Minibinder mutants against a TlpA family protein disulfide reductase

The target is a TlpA family protein disulfide reductase from Sphingomonadaceae.

Target sequence: MAAPSSAANAGESASTGETAGSPDRSHKGSLLPDLTFHDGSGKVLRTAELKGKPVLINLWATWCGPCVAEMPKLDALAAKGAIRVVTISQDSGAAEKVAAFLKARSVKNLEPWLDPEGTAAGQWQVSTLPASIYYDANGREIWRMNGGMDWTGAQATQLLAEQ

Starting minibinder sequence: PPGRGSPDETPEERRERLEFVAEFREEFNELMEMVEKNIGRMTAEQLRRKMIEFRIFLKEMEKVMEEEEYQRYKRMIEAALRLLARALAAQ

Modelled complex:
């Protein structure tokens, strides 16, 4: 009899079905909503401008431990440039706090886009952080992810290659 | 729950956890100030979205705060949720 594929798995290969970071495909095909974000310095991001290239939307907050833990890998992913990475803060406070938070952590490739009124969280029906939604180049949702992941690992590479 | 200030926590893990606790305290004050200033002019959509944000916030606080502190914030957030729900019903 073949051994279980994971160490210490006593024959229950599916016993941890609540693993964070499993993709949710129930919204596949949904259009990228038409939203506008500000970074607190006068820059504006309109989601209509994100078409033409795959985009990973990430909702986070400075007070969200798992969000901050995955941030270096999101920054590295953004640096590669194959897809767009748009991180949108759910923080309620002064806009410059988010920018200062990213700077203090040497995050170089992610902008401090803000959603202080929760418009994005409501539009995407987000109930946990971090939350990620992946769109193809035509602005159609491929999957969304509740919870963090290693965005530079093998699983993320496979997920981000989907069309 | 084990792990929130547990005896197995390393000094580095404790420092990181306490940094997040400080961020939660600051964000809580900002959320409450925003609600106090704006609740009378928030739309139904804004009220519902803020209620969702408070629920997410509470789930994250539970992961890092010691139980007694968490219960104090939980009570305050539940009161804020009731206030928001009453404002929504008055629309």
């Amino acid at each position: 009899m073949a051994a279980p594929s994971s160490a210490a798995n006593a024959g229950e290969s599916a016993s941890t079905g609540e693993t964070a970071g499993s993709p949710d495909r129930s919204h596949k095909g949904s259009l990228l909503p038409d939203l506008t974000f500000h970074d607190g310095s006068g820059k504006v991001l309109r989601t209509a401008e994100l078409k033409g290239k795959p985009v990973l939307i990430n909702l986070w907050a400075t007070w969200c431990g798992p969000c901050v833990a995955e941030m270096p890998k999101l920054d590295a992913l953004a640096a590669k440039g194959a897809i767009r990475v748009v991180t949108i803060s759910q923080d309620s406070g002064a806009a410059e706090k988010v920018a200062a938070f990213l700077k203090a952590r040497s995050v170089k490739n992610l902008e401090p886009w803000l959603d202080p009124e929760g418009t994005a969280a409501g539009q995407w029906q987000v109930s946990t952080l971090p939350a990620s939604i992946y769109y193809d180049a035509n602005g159609r949702e491929i999957w969304r992810m509740n919870g963090g992941m290693d965005w530079t690992g093998a699983q993320a590479t496979q997920l981000l290659a989907e069309q | 729950p084990p792990g929130r200030g547990s005896p197995d926590e390393t000094p580095e893990e404790r420092r990181e956890r306490l940094e997040f606790v400080a961020e939660f305290r600051e964000e809580f004050n900002e959320l409450m100030e925003m609600v106090e200033k704006n609740i009378g002019r928030m739309t139904a959509e804004q009220l519902r979205r803020k209620m969702i944000e408070f629920r997410i916030f509470l789930k994250e606080m539970e992961k890092v705060m010691e139980e007694e502190e968490y219960q104090r914030y939980k009570r305050m957030i539940e009161a804020a949720l009731r206030l928001l729900a009453r404002a929504l019903a008055a629309q």

All structures and outcomes described here are computed predictions, not experimental measurements.

The first mutant carries F24Q, and its predicted binding deteriorates sharply compared with the starting design. Phe24, in helix 1 of the binder, rests against Trp63 in a target loop. With glutamine there, the binder cannot be placed reliably on the target, so there are no new contacts to read. Trading an aromatic ring for a polar amide may remove packing that this particular sequence depends on. The starting design is kept.

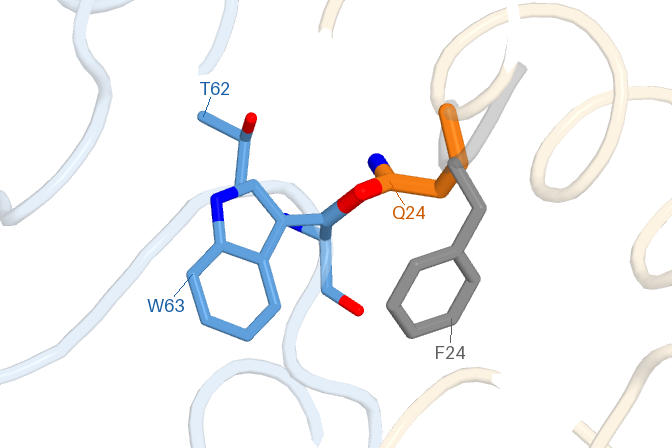
Close-up of F24Q near target Thr62 and Trp63, with the old side chain in gray, the new one in orange and target residues in blue. The close-ups each come from a single predicted structure, whose polar contacts are dashed; the text goes by what most predictions agree on, which may be fewer bonds.

Once E53Q is in the starting sequence, affinity is predicted to be much higher. Glu53, in binder helix 2, only grazes the target's Gln90, Ser92 and Pro116, whereas Gln53 forms a hydrogen bond to the backbone of Pro116. The two side chains are nearly the same size, but the amide can donate a hydrogen bond to a backbone carbonyl and the carboxylate cannot. A neutral group is probably also cheaper to shield from water. This mutant becomes the best design so far.

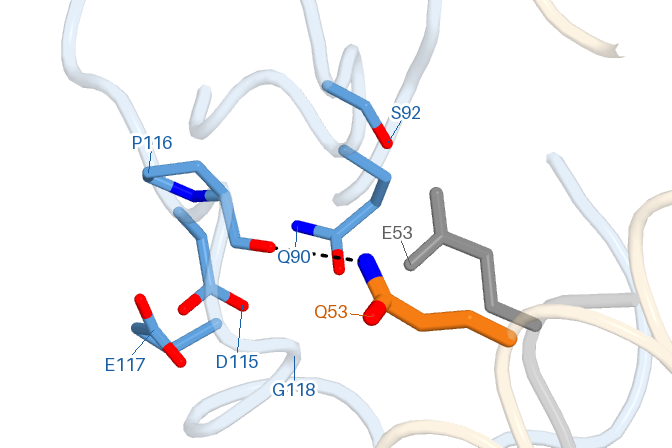
Close-up of E53Q with target Gln90, Ser92 and the stretch from Asp115 to Gly118.

With F24Q added on top of E53Q, the modelled complex is likely far tighter than with E53Q alone. In place of the ring contact between binder Phe24 and target Trp63, Gln24 makes a hydrogen bond to the Trp63 backbone. The binder's Phe20 and Glu60 also come into contact with target Cys64.

The same mutation thus has opposite effects in sequences that differ only at position 53. One reading is that Gln53 holds the binder in place well enough for a precisely aimed hydrogen bond to pay off. E53Q+F24Q is carried forward.

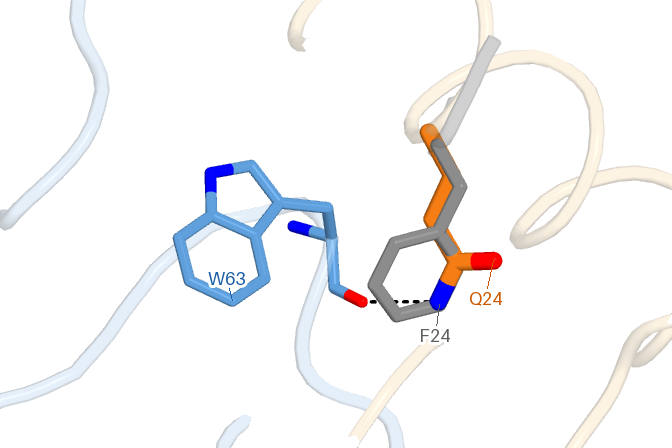
Close-up of F24Q in the E53Q background, beside target Trp63.

Predicted binding after E27D is much weaker than for the best design so far. Glu27, in binder helix 1, lies against target Trp63, Asp91 and Ser92 and hydrogen bonds to both the side chain and the backbone of Ser92. Asp27 holds no lasting contact with the target, and the binder adopts a different pose. Aspartate keeps the charge but is shorter by a methylene, which suggests that charge without the reach to Ser92 is not enough. Glu27 stays.

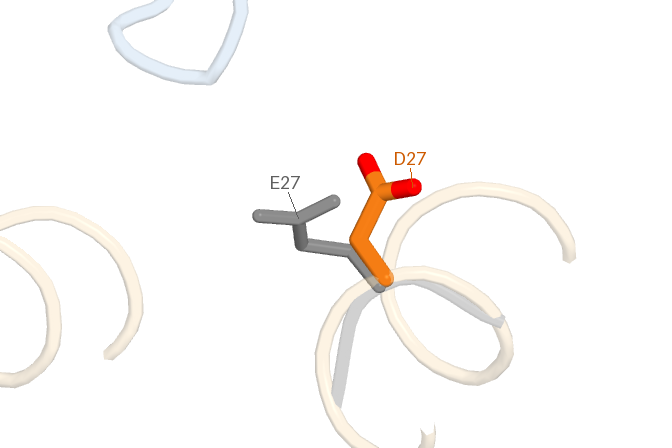
Close-up of E27D, with the earlier binder superposed on the mutant's pose.

With L31Y in the best design so far, expected affinity is far lower. Leu31, in binder helix 1, has only a glancing contact with target Ser92, and the tyrosine mutant yields no dependable arrangement of the complex. The larger ring might crowd the Ser92 loop or disturb the binder's own helix packing, but the contacts do not settle this. Leu31 is retained.

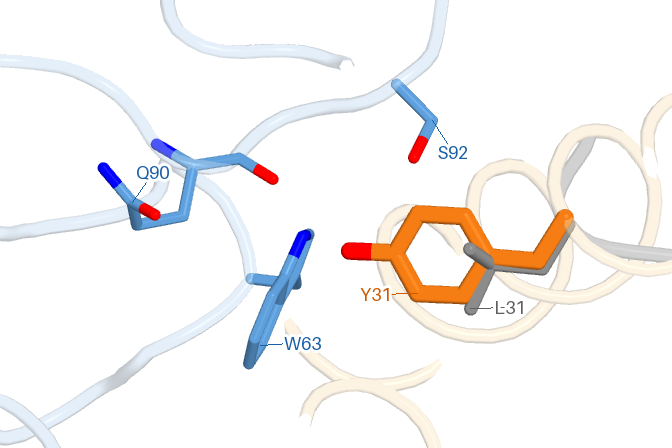
Close-up of L31Y, superposed on the earlier design's pose, with target Trp63, Gln90 and Ser92.

The complex formed by the binder bearing F57M is predicted to be much looser than with the best design so far. Phe57, in binder helix 2, sits against target Trp63, while the methionine mutant has no well-defined placement on the target. Methionine is hydrophobic too, but it is flexible and lacks a flat aromatic face, so the indole of Trp63 may need a rigid ring on this side. The mutation is dropped.

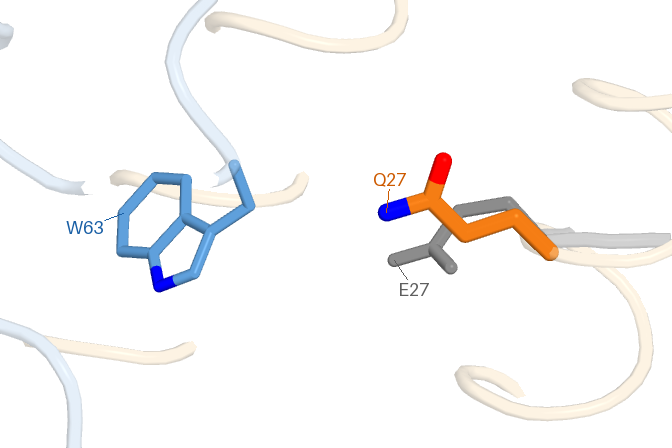
Close-up of F57M, superposed on the earlier design's pose, with target Trp63.

Modelled binding deteriorates greatly after K50H. Lys50, in binder helix 2, just brushes target Pro116 in the best design so far, and with histidine no trustworthy pose emerges. So light a contact does not explain so large a loss, and Lys50 stays.E27Q, which comes between L31Y and F57M in the series and is made from the same best design so far, gives far lower predicted affinity. Binder Gln27 only skims target Trp63, the hydrogen bonds that Glu27 makes to target Ser92 are gone, and the binder sits differently. Glutamine has the length of glutamate and removes the like charge next to target Asp91, so the loss suggests that the carboxylate's hydrogen bonds outweigh that repulsion. The mutation is not kept.

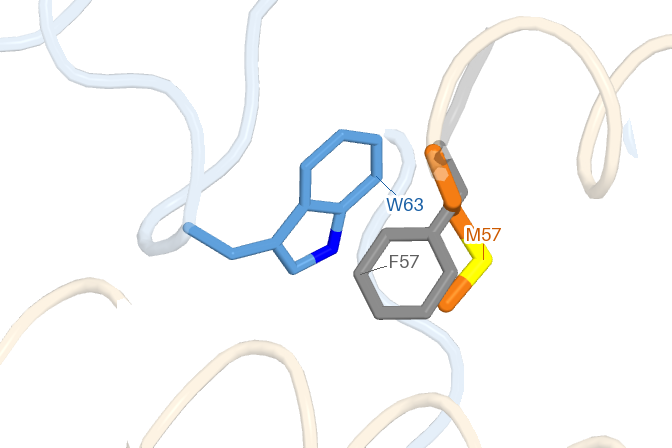
Close-up of F57M with target Trp63 (the preceding close-up, labelled F57M, in fact shows E27Q with target Trp63).



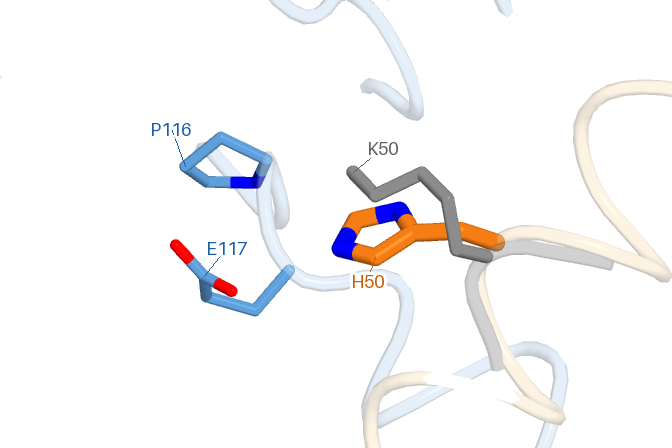
Close-up of K50H, superposed on the earlier design's pose, with target Pro116 and Glu117.

The modelled complex with the binder bearing Q53Y is likely far looser than with the best design so far. Binder Gln53 hydrogen bonds to the backbone of target Pro116 and lies against Gly118. Tyr53 meets target Trp63 instead, in a different binding pose. The space beside the Pro116 loop appears to suit a slim, neutral amide better than either a bulky ring or the original carboxylate. Gln53 is retained.

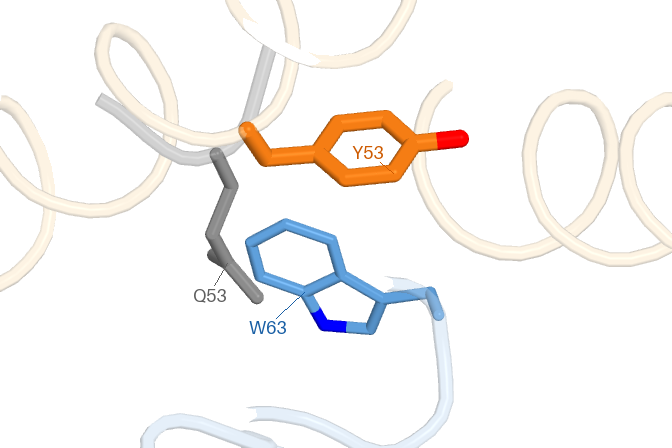
Close-up of Q53Y with target Trp63, the earlier binder superposed on the mutant's pose.

Predicted binding improves after E23L. Glu23, in binder helix 1, touches target Trp63 and forms a salt bridge with target Lys97. Leu23 gives up the salt bridge, keeps the contact with Trp63 and adds one with target Thr62. A branched nonpolar side chain probably covers this patch better than a charged one, and an exposed salt bridge is often worth little because water competes for both partners. E23L joins E53Q+F24Q in the best design so far.

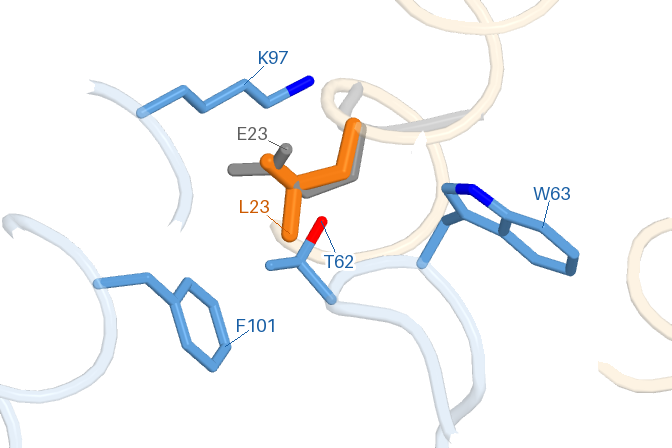
Close-up of E23L with target Thr62, Trp63, Lys97 and Phe101.

Once E27T is in this sequence, affinity is expected to be much lower. In the best design so far, binder Glu27 hydrogen bonds to target Trp63 as well as Ser92, while Thr27 only leans on Trp63.

The effect spreads along the interface. Binder Gln53 trades its bond to target Pro116 for bonds to Ser92 and the Gln90 backbone, and binder Ile56 gains contact with Trp63. Meanwhile binder Leu23 comes away from Trp63, and binder Glu30 from target Gly93. Threonine seems too short to stand in for glutamate, and the new contacts apparently do not compensate. Glu27 stays.

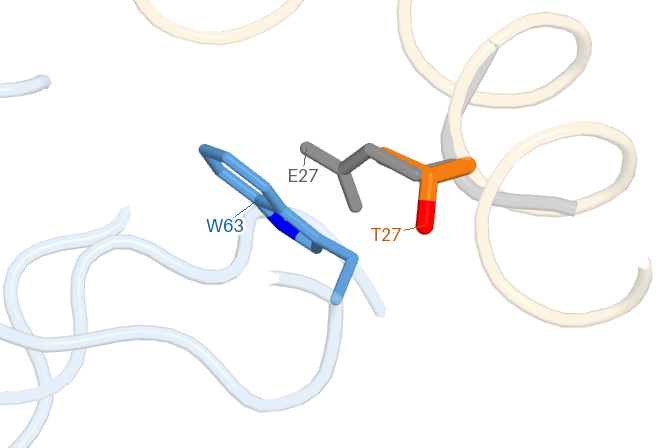
Close-up of E27T with target Trp63, the earlier binder superposed on the mutant's pose.

The binder bearing E27W is predicted to form a far looser complex than the best design so far. Trp27 touches the same target residues as Glu27, namely Trp63, Asp91 and Ser92, but makes none of its hydrogen bonds. Binder Glu30 leaves target Gly93 for a salt bridge with Lys97, and binder Leu23 loses target Thr62. Filling the space therefore seems a poor substitute for satisfying the polar groups that line it. The mutation is set aside.

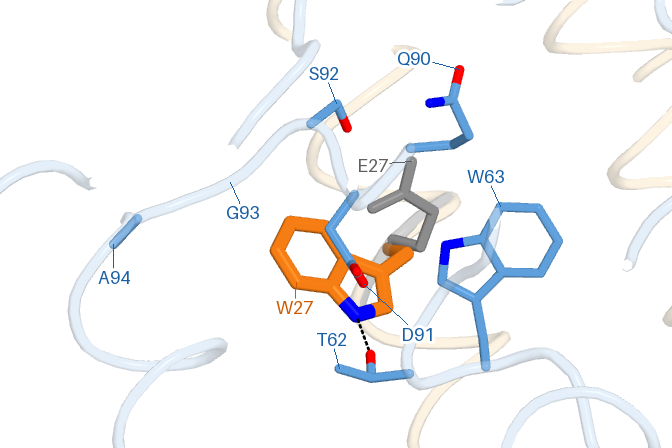
Close-up of E27W with target Thr62, Trp63 and the stretch from Gln90 to Ala94.

Computed binding falls steeply after E27L. The leucine mutant does not settle into a credible complex, so its contacts cannot be compared with those of binder Glu27. A leucine side chain cannot hydrogen bond to target Trp63 or Ser92. Taken with the aspartate, glutamine, threonine and tryptophan mutants, this suggests that the position needs both a carboxylate and the length of glutamate. Glu27 is kept.

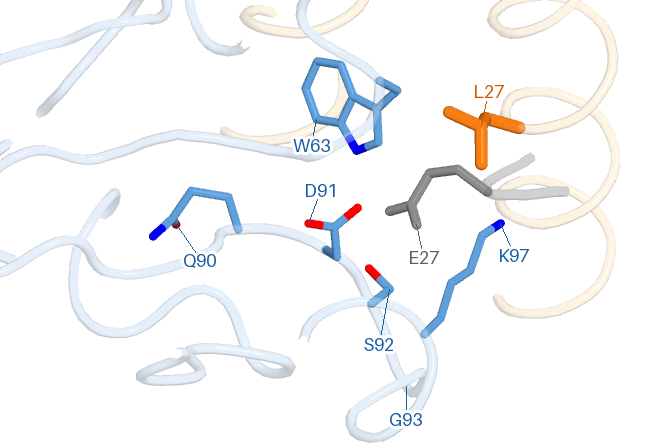
Close-up of E27L with target Trp63, Gln90, Asp91, Ser92, Gly93 and Lys97.

With E26M in the sequence, predicted affinity is essentially unchanged from the best design so far. Glu26, in binder helix 1, forms a salt bridge with target Lys97, and Met26 lies against the same lysine. The pose shifts, and binder Leu23 loses touch with target Thr62. Nonpolar contact with the lysine may roughly replace the ion pair, or neither may contribute much. The design keeps Glu26.

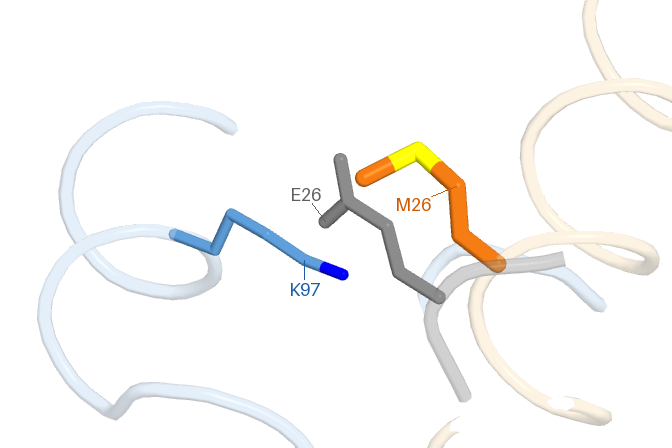
Close-up of E26M with target Lys97.

The modelled complex with the binder bearing M34D is likely about as tight as with the best design so far. Met34, in binder helix 1, makes marginal contact with target Glu117, and Asp34 has no persistent partner on the target. That so large a change in chemistry matters so little suggests a position at the edge of the interface. Met34 is retained.

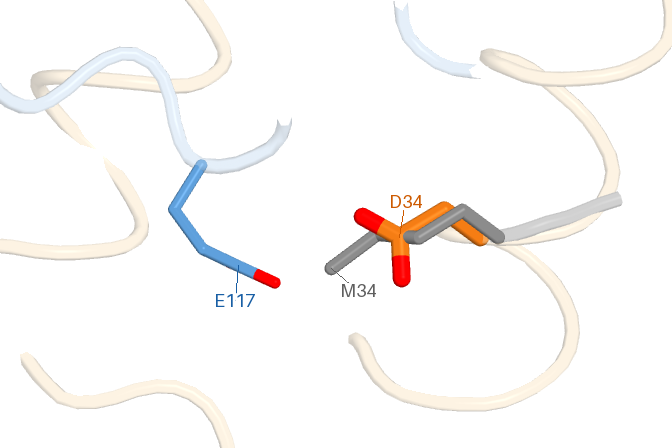
Close-up of M34D with target Glu117.

The best design overall carries E23L+F24Q+E53Q. It is predicted to bind far better than the starting design, and its interface is modelled with confidence.

Final sequence: PPGRGSPDETPEERRERLEFVALQREEFNELMEMVEKNIGRMTAEQLRRKMIQFRIFLKEMEKVMEEEEYQRYKRMIEAALRLLARALAAQ

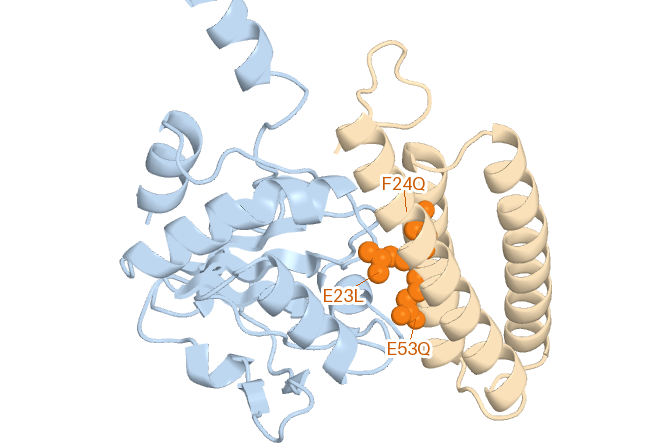
The whole final complex, with the target in pale blue, the binder in pale orange and the side chains of E23L+F24Q+E53Q as orange spheres.

For this target, the predictions favor a binder that surrounds Trp63 and hydrogen bonds to the nearby loops. On the binder, that means an aromatic ring at position 57, a nonpolar leucine at 23 and a glutamate at 27 that reaches target Trp63 and Ser92 despite the neighboring Asp91. It also means glutamine at 53 for the target's Pro116 backbone and glutamine at 24 for its Trp63 backbone, the latter favored only with Gln53 in place.

Several binder residues also line the modelled interface, though no mutant tests them. Phe20 covers the target's Trp63 to Gly65 and Val68, Glu30 meets Ser92 and Gly93, and Arg49 bonds to Thr119. Ile56 and Lys59 engage the target loop around Ser127, and Glu60 rests against Trp63 and Cys64.

Binder positions 26 and 34 tolerate the changes tried. The predictions disfavor every tested replacement of Glu27, glutamate or tyrosine at 53, methionine at 57, tyrosine at 31 and histidine at 50. The last two are a warning that a residue with little target contact is not necessarily free to change.